Shaping a nanobody against a WG repeat protein

The target was a WG repeat-containing protein from Bacteroidaceae. Its binding site was made mostly of strands and loops, with aromatic side chains set among acidic ones.

Target sequence: MKFFIDYNECLEHKQIIYRKDEYSFDTTPYIYEFDFEIEINTIFLTVVDSKIIQLNGFCGLSEKNLYYDVPKAKKGTLKLLHSEKYIFSAGTAKLNDKDWKTFINPQTGWACIGEPQRQGYTVEFIDNCIAVVDKNQELIALWIHPFFL

Starting nanobody: EVQLVESGGGLVQPGGSLTLSCAASGFSVSPVRMAWYRQAPGKKRELVAGIMPTGSTFYMDSVKGRFTISRDNAKNSVYLQMNSLRAEDTAVYYCATYIFKYDDGKFDYDPDLWGQGTLVTVSS

Backbone model:
């Protein structure tokens, strides 16, 4: 699954929320009508018209402490390359077979899902949500500063 | 008519085992996200385990290794196998899901479908 970044489009002005008792991410306002979702562990990225527009699902944020700096990112959109071929796949597609590790910096509230040490091309595509894409157009990390409930 | 019906709760000794069942009607469990939640007296409701359409599972830390969520598409049901039960597992257990419909290449879903709950009591 390959991604590309478009800095000429506005990011999603939405709030990502984390509910500690439910171990859940949600995005508000939430879009109920979408093309399909991309699954990373038990987290889902929602695809509408090739754009990743929201994040939801279950995630434990107590697994590992995060001691890496949050990457700098310009605002833009994260898009799925060839998204039309996944709409036929009906509903949900796994990003890959990897078990993505979760990290939290308890002092700043920033979490990372994936590989916090790897560098790549970055985009803030939802308010306080940064994607890192490598030179092969593969997603390698999500950095999230949710509103904690 | 869509609904979720939990069963299998009861009184069990510490260290014992119990299997909860969640039967769905009016929709198929195979394409939806299913979860078990629990609420102990005086506590907030918390996630216990989830199963994704792809078969991926999630467990809260305190039940990992003791509880197993599973899905049987032929019976349109979701299960929670609870082993090595402890007093702190005492709660009302709820099955929950999002219902979604597929229309013209897009999915819609309703995030608030819940069962009535089934009581699990772990005591000597």
């Amino acid at each position: 699954m390959k991604f590309f970044i478009d800095y000429n489009e506005c990011l999603e002005h939405k709030q990502i929320i984390y509910r500690k008792d439910e171990y859940s991410f949600d995005t508000t306002p939430y879009i109920y009508e979408f093309d399909f979702e991309i699954e990373i562990n038990t987290i889902f990225l929602t695809v509408v018209d090739s754009k990743i527009i929201q994040l939801n699902g279950f995630c434990g944020l107590s697994e590992k402490n995060l001691y890496y700096d949050v990457p700098k990112a310009k605002k833009g959109t994260l898009k799925l390359l060839h998204s039309e071929k996944y709409i036929f796949s009906a509903g949900t597609a796994k990003l890959n077979d990897k078990d993505w590790k979760t990290f939290i910096n308890p002092q700043t509230g920033w979490a990372c899902i994936g590989e916090p040490q790897r560098q790549g091309y970055t985009v803030e595509f939802i308010d306080n949500c940064i994607a890192v894409v490598d030179k092969n157009q593969e997603l390698i990390a999500l950095w999230i500063h949710p509103f904690f409930l | 008519e869509v609904q979720l019906v939990e069963s299998g709760g009861g009184l069990v000794q510490p260290g014992g085992s119990l299997t909860l069942s969640c039967a769905a009607s009016g929709f198929s469990v195979s394409p939806v996200r299913m979860a078990w939640y629990r609420q102990a007296p005086g506590k907030k409701r918390e996630l216990v385990a989830g199963i994704m359409p792809t078969g991926s599972t999630f467990y809260m830390d305190s039940v990992k290794g003791r509880f197993t969520i599973s899905r049987d598409n032929a019976k349109n049901s979701v299960y929670l196998q609870m082993n090595s039960l402890r007093a702190e597992d005492t709660a009302v257990y709820y099955c929950a899901t999002y219902i979604f419909k597929y229309d013209d290449g897009k999915f819609d879903y309703d995030p608030d479908l819940w069962g009535q709950g089934t009581l699990v009591t772990v005591s000597s």

The nanobody used its framework and all three binding loops, CDR1, CDR2 and CDR3, to cover this site. Residues are numbered sequentially along each chain, without an antibody numbering scheme. Every structure and binding effect here was computed, not measured. Each mutant was made from the running best and compared with it, beginning with the starting nanobody.

The mutant with Phe58 to Leu and Asp108 to Ser showed greatly reduced predicted binding. The binder's Phe58, in CDR2, had rested against target Tyr23, Thr42, Phe58, Cys59 and Gly60, while Asp108, in CDR3, sat near the like-charged target Glu33. The mutant had no reliable modelled pose. Leucine may have covered less of that broad patch, but the two effects could not be separated.

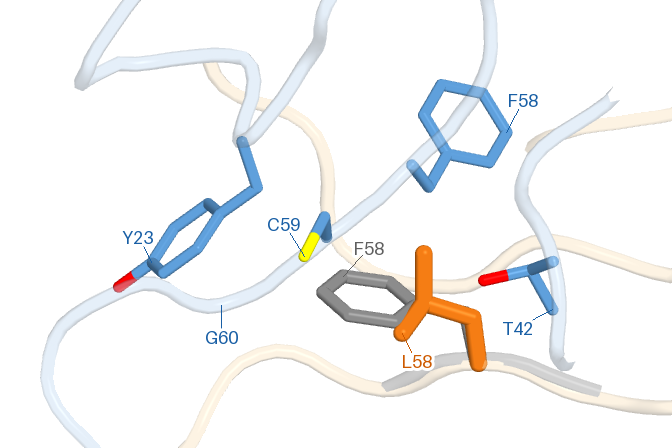
Phe58 to Leu overlaid on the earlier pose, with the old side chain gray, the new one orange, and target residues including Tyr23 and Phe58 blue. Only one of the repeated predictions is pictured each time, with dashes for its possible hydrogen bonds; the discussion ignores those that don't recur across predictions.

The takeaway for Pro53 to Gln with Thr54 to Gln was that predicted binding deteriorated sharply. In CDR2, Pro53 had grazed target Thr92, and Thr54 had hydrogen-bonded to target Glu39. No dependable complex emerged. Two long, flexible side chains may have loosened the loop and displaced that bond.

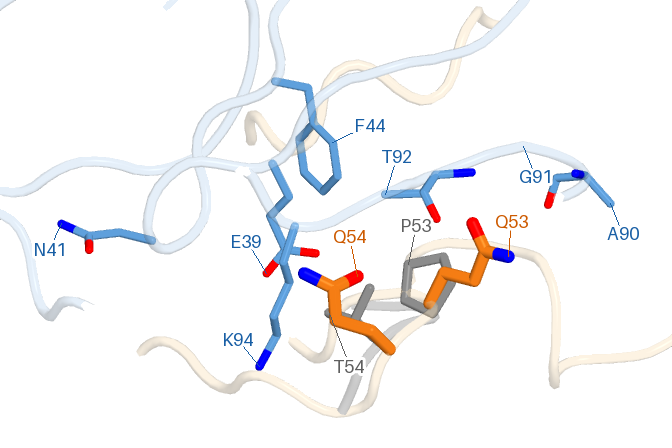
Pro53 to Gln and Thr54 to Gln on the earlier pose, near target Glu39, Thr92 and Lys94.

Lys106 to Phe with Tyr109 to Leu was predicted to be highly unfavorable. In CDR3, Lys106 had formed a salt bridge with target Asp35, and Tyr109 had lain against target Tyr30, Tyr32 and Phe34. The mutant's placement was uncertain, but losing either the complementary charge or the ring among aromatics could have hurt.

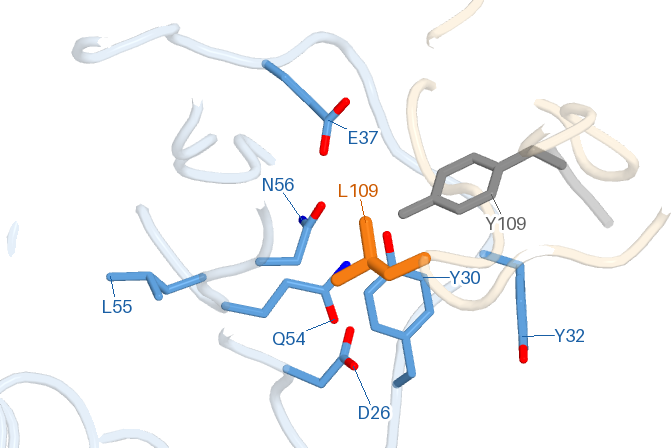
Tyr109 to Leu on the earlier pose, near target Tyr30, Tyr32 and Glu37.

For Thr54 to Trp with Asp108 to Tyr, the predicted outcome was a large loss of affinity. The binder's small Thr54 had fitted against target Glu39, Thr92 and Lys94. Tryptophan lacks its hydroxyl and may have crowded that spot, although with no trustworthy pose, the tyrosine could also have been responsible.

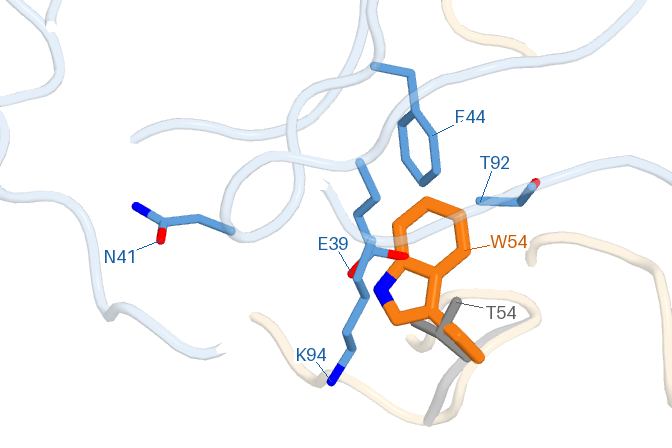
Thr54 to Trp on the earlier pose, near target Glu39, Thr92 and Lys94.

Binding-wise, the mutant with Thr57 to Ser and Phe107 to Met was predicted to be badly impaired. Thr57 in CDR2 had only brushed target Thr42, whereas Phe107 in CDR3 had nestled against target Phe34, Ala90 and Gly91. The new contacts were uncertain. Flexible methionine may have been a poor substitute for the flat ring, though it was not tested alone.

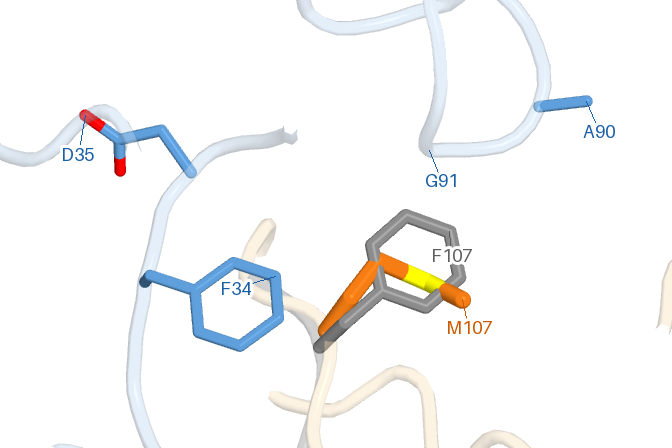
Phe107 to Met, with target Phe34, Asp35, Ala90 and Gly91.

Changing Tyr102 to Pro and Lys106 to Gly made the binder's predicted hold much looser. Its Tyr102 had made no lasting contact, but glycine removed the charge that paired with target Asp35. Proline restricts a backbone and glycine frees it, so CDR3 may also have changed shape. No clear pose was available to check this.

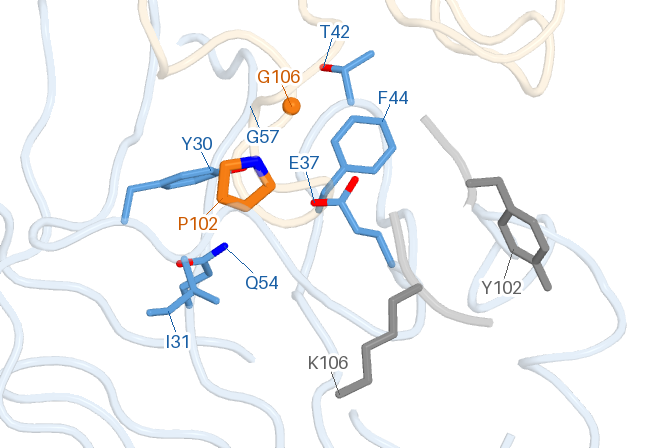
Tyr102 to Pro and Lys106 to Gly on the earlier pose, with target residues including Tyr30, Glu37 and Phe44.

The mutant with Thr57 to Ile and Phe100 to Leu showed greatly improved predicted binding. The binder's Ile57 brushed target Thr42, just as threonine had. In CDR3, Phe100 had lacked a steady contact, while Leu100 settled against target Phe34. That added hydrophobic packing plausibly helped, though isoleucine may have contributed too. Both mutations were carried forward in the new running best.

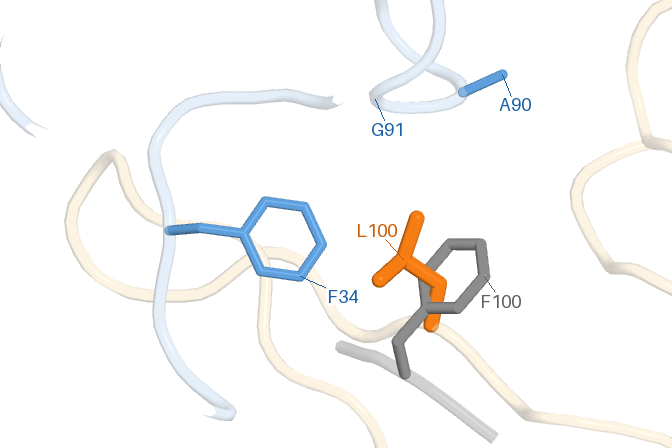
Phe100 to Leu, with target Phe34, Ala90 and Gly91.

The takeaway for Phe58 to Thr with Asp108 to Ser was a steep decline in predicted binding. The binder's Thr58 still met target Phe58 but lost the ring's contacts with target Tyr23, Thr42, Cys59 and Gly60. Its Asp108 had leaned on target Tyr32 in the running best, whereas serine only skimmed that area. The shrunken patch around binder position 58 seemed the likelier cause.

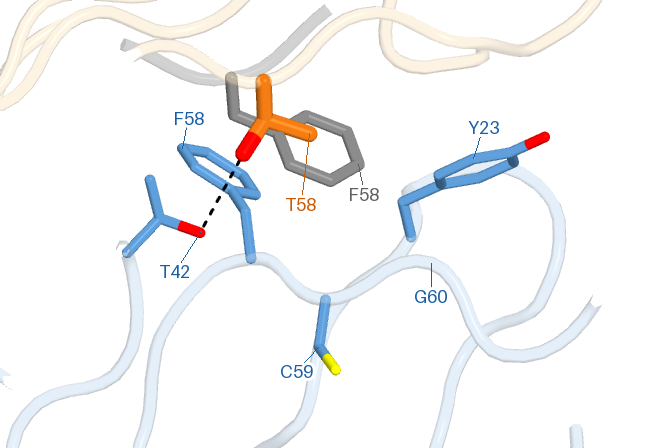
Phe58 to Thr, with target Tyr23, Thr42, Phe58, Cys59 and Gly60.

Arg33 to Trp with Ser56 to Asn was computed to be strongly unfavorable. Arg33, in CDR1, had made a salt bridge with target Glu37, lain against target Phe44 and hydrogen-bonded to target Asn56. Ser56, in CDR2, had hydrogen-bonded to target Glu39. The mutant could not be placed reliably, and either substitution could have disrupted these polar links.

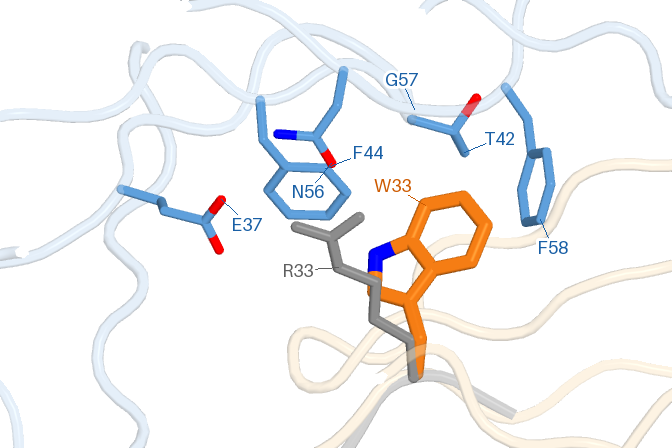
Arg33 to Trp on the earlier pose, near target Glu37, Phe44 and Asn56.

For Ser56 to Arg with Tyr109 to Leu, the prediction was a large loss of affinity. In the running best, Tyr109 touched target Phe34 and hydrogen-bonded to target Glu37, a bond leucine's side chain cannot make. Arginine suited target Glu39 in charge but may have been too long for serine's place. Without a credible pose, neither explanation could be confirmed.

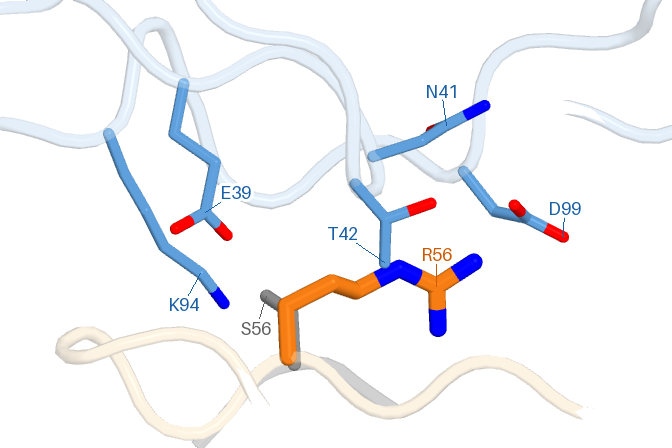
Ser56 to Arg on the earlier pose, near target Glu39, Asn41 and Lys94.

In binding terms, the mutant with Tyr98 to Lys and Asp103 to Val was predicted to be improved. Neither CDR3 position touched the target consistently before or after, so contacts did not explain the gain. Both mutations shifted the binder's charge in the positive direction, which may have suited the acidic site. The pair joined the running best.

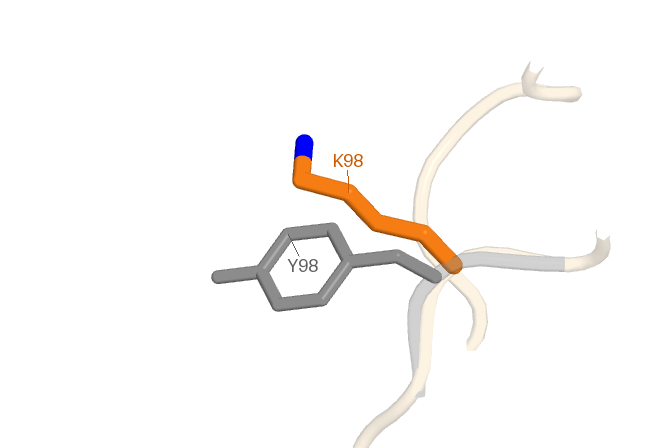
Tyr98 to Lys, with no target residue close enough to draw.

Changing Asp108 to Ser alone made the predicted hold tighter. The binder's aspartate had sat near target Glu33, while neutral serine lightly touched target Tyr32, Glu33 and Phe34. Relief of charge repulsion was a reasonable explanation, and Ser108 entered the running best. This also suggested that replacing the binder's Phe58 had driven the earlier losses involving Ser108, although those mutants had different backgrounds.

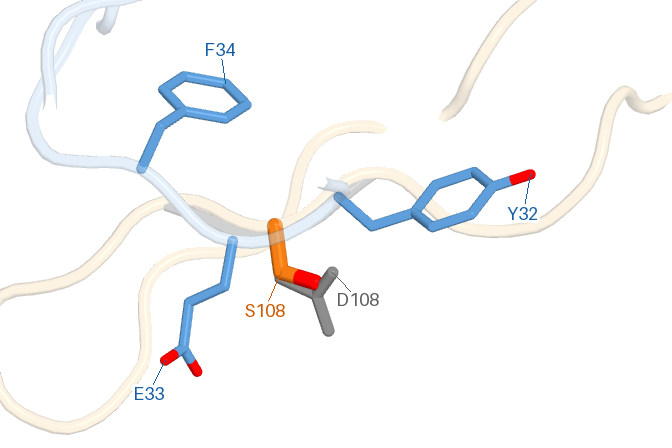
Asp108 to Ser, with target Tyr32, Glu33 and Phe34.

For Arg33 to Lys with Phe107 to Thr, the takeaway was that predicted binding deteriorated severely. The binder's Lys33 kept arginine's contacts. Its Thr107 retained the backbone hydrogen bond and packing with target Phe34 but lost target Ala90 and Gly91. Elsewhere, binder Met52, Leu100 and Lys106 lost their respective interactions with target Glu39, Phe34 and Asp35. Removing the ring may have unsettled the wider interface, though lysine could have shared the blame.

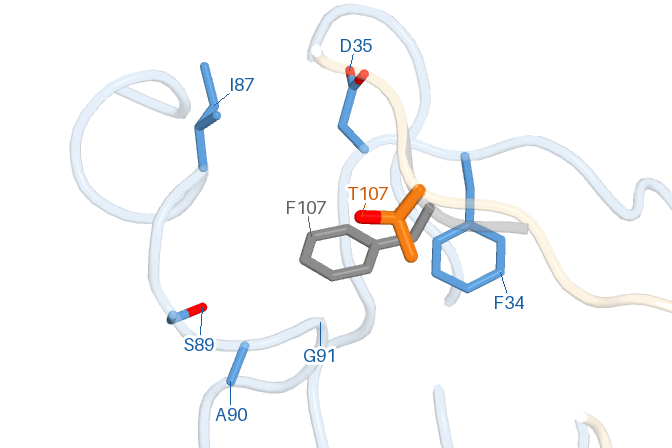
Phe107 to Thr, with target residues including Phe34, Ala90 and Gly91.

Met52 to Lys with Ser108 to Asn was predicted to be very unfavorable. Met52, in CDR2, had tucked against target Glu39, Thr42, Phe44 and Phe58, while the binder's Ser108 made only glancing contacts. No convincing pose emerged. Burying a charge beside aromatic rings may have been costly even with a glutamate nearby, but asparagine's part was unknown.

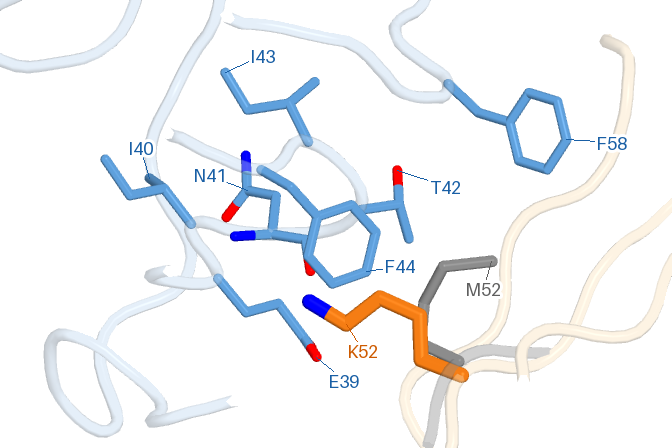
Met52 to Lys on the earlier pose, near target Glu39, Thr42, Phe44 and Phe58.

The mutant with Phe107 to Arg and Ser108 to Thr showed reduced predicted binding. The binder's Arg107 kept the contacts with target Phe34 and Gly91, lost target Ala90, and hydrogen-bonded to the target backbone at Asp35, Ile87 and Ser89. Binder Thr108 rested on target Tyr32, and binder Lys106 gained a salt bridge with target Asp49. These additions did not explain the decline. Perhaps polar bonds, which compete with water, could not repay the lost aromatic packing.

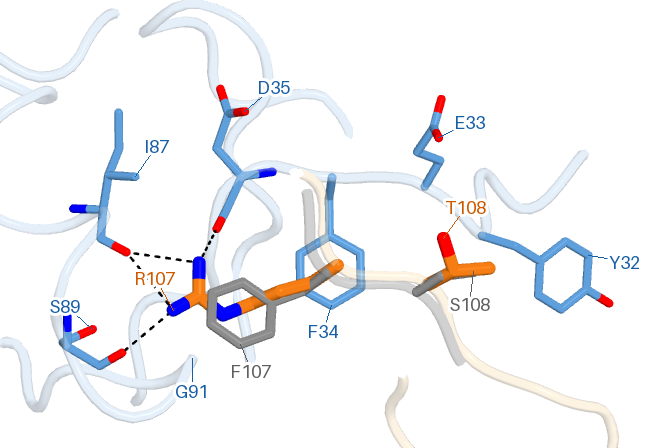
Phe107 to Arg and Ser108 to Thr, with target residues including Tyr32, Phe34, Asp35, Ile87 and Ser89.

For Arg33 to Tyr with Lys106 to Asn, the predicted outcome was a major loss of affinity. The pair removed the binder's charged partners for target Glu37 and Asp35. The resulting pose was uncertain, but giving up both salt bridges on an acidic surface was a plausible cause.

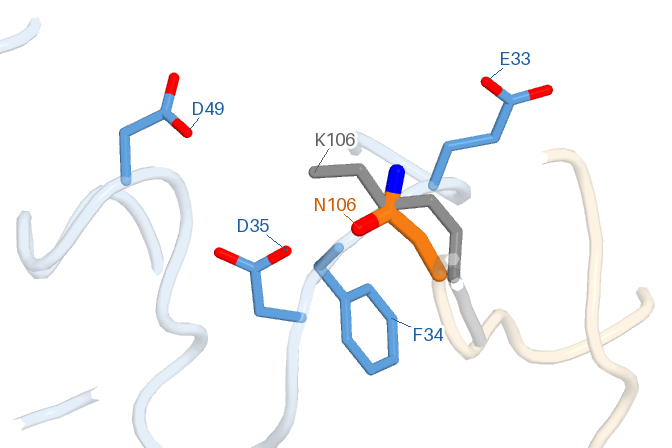
Lys106 to Asn, with target Glu33, Phe34, Asp35 and Asp49.

The best design overall carried Thr57 to Ile, Tyr98 to Lys, Phe100 to Leu, Asp103 to Val and Asp108 to Ser. It ranked far above the start in predicted binding, and its interface was modelled with confidence.

Final sequence: EVQLVESGGGLVQPGGSLTLSCAASGFSVSPVRMAWYRQAPGKKRELVAGIMPTGSIFYMDSVKGRFTISRDNAKNSVYLQMNSLRAEDTAVYYCATKILKYVDGKFSYDPDLWGQGTLVTVSS

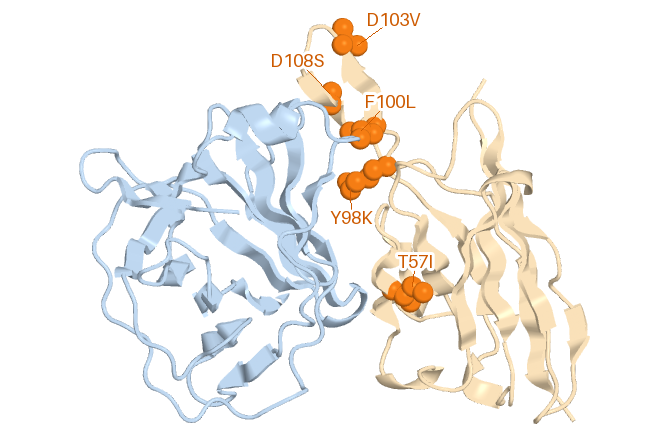
The final complex, with the target pale blue, the binder pale orange, and side chains that differ from the start as orange spheres.

The predictions favor a binder that meets this target's rings with hydrophobic side chains. That means Met52 and an aromatic Phe58 on the binder around target Phe58, and binder Leu100, Phe107 and Tyr109 around target Phe34. They also favor positive Arg33 and Lys106 opposite target Glu37 and Asp35, and the small hydroxyl-bearing Thr54 and Ser56 beside target Glu39. These preferences are inferred from paired mutations. Only the benefit of serine over aspartate at binder position 108 was isolated.

The predictions argue against placing a negative charge beside target Glu33, replacing the binder's contacting rings, crowding its small CDR2 residues, charging its position 52 or removing its salt bridges. They favor keeping close packing and matched charges over simply adding hydrogen bonds.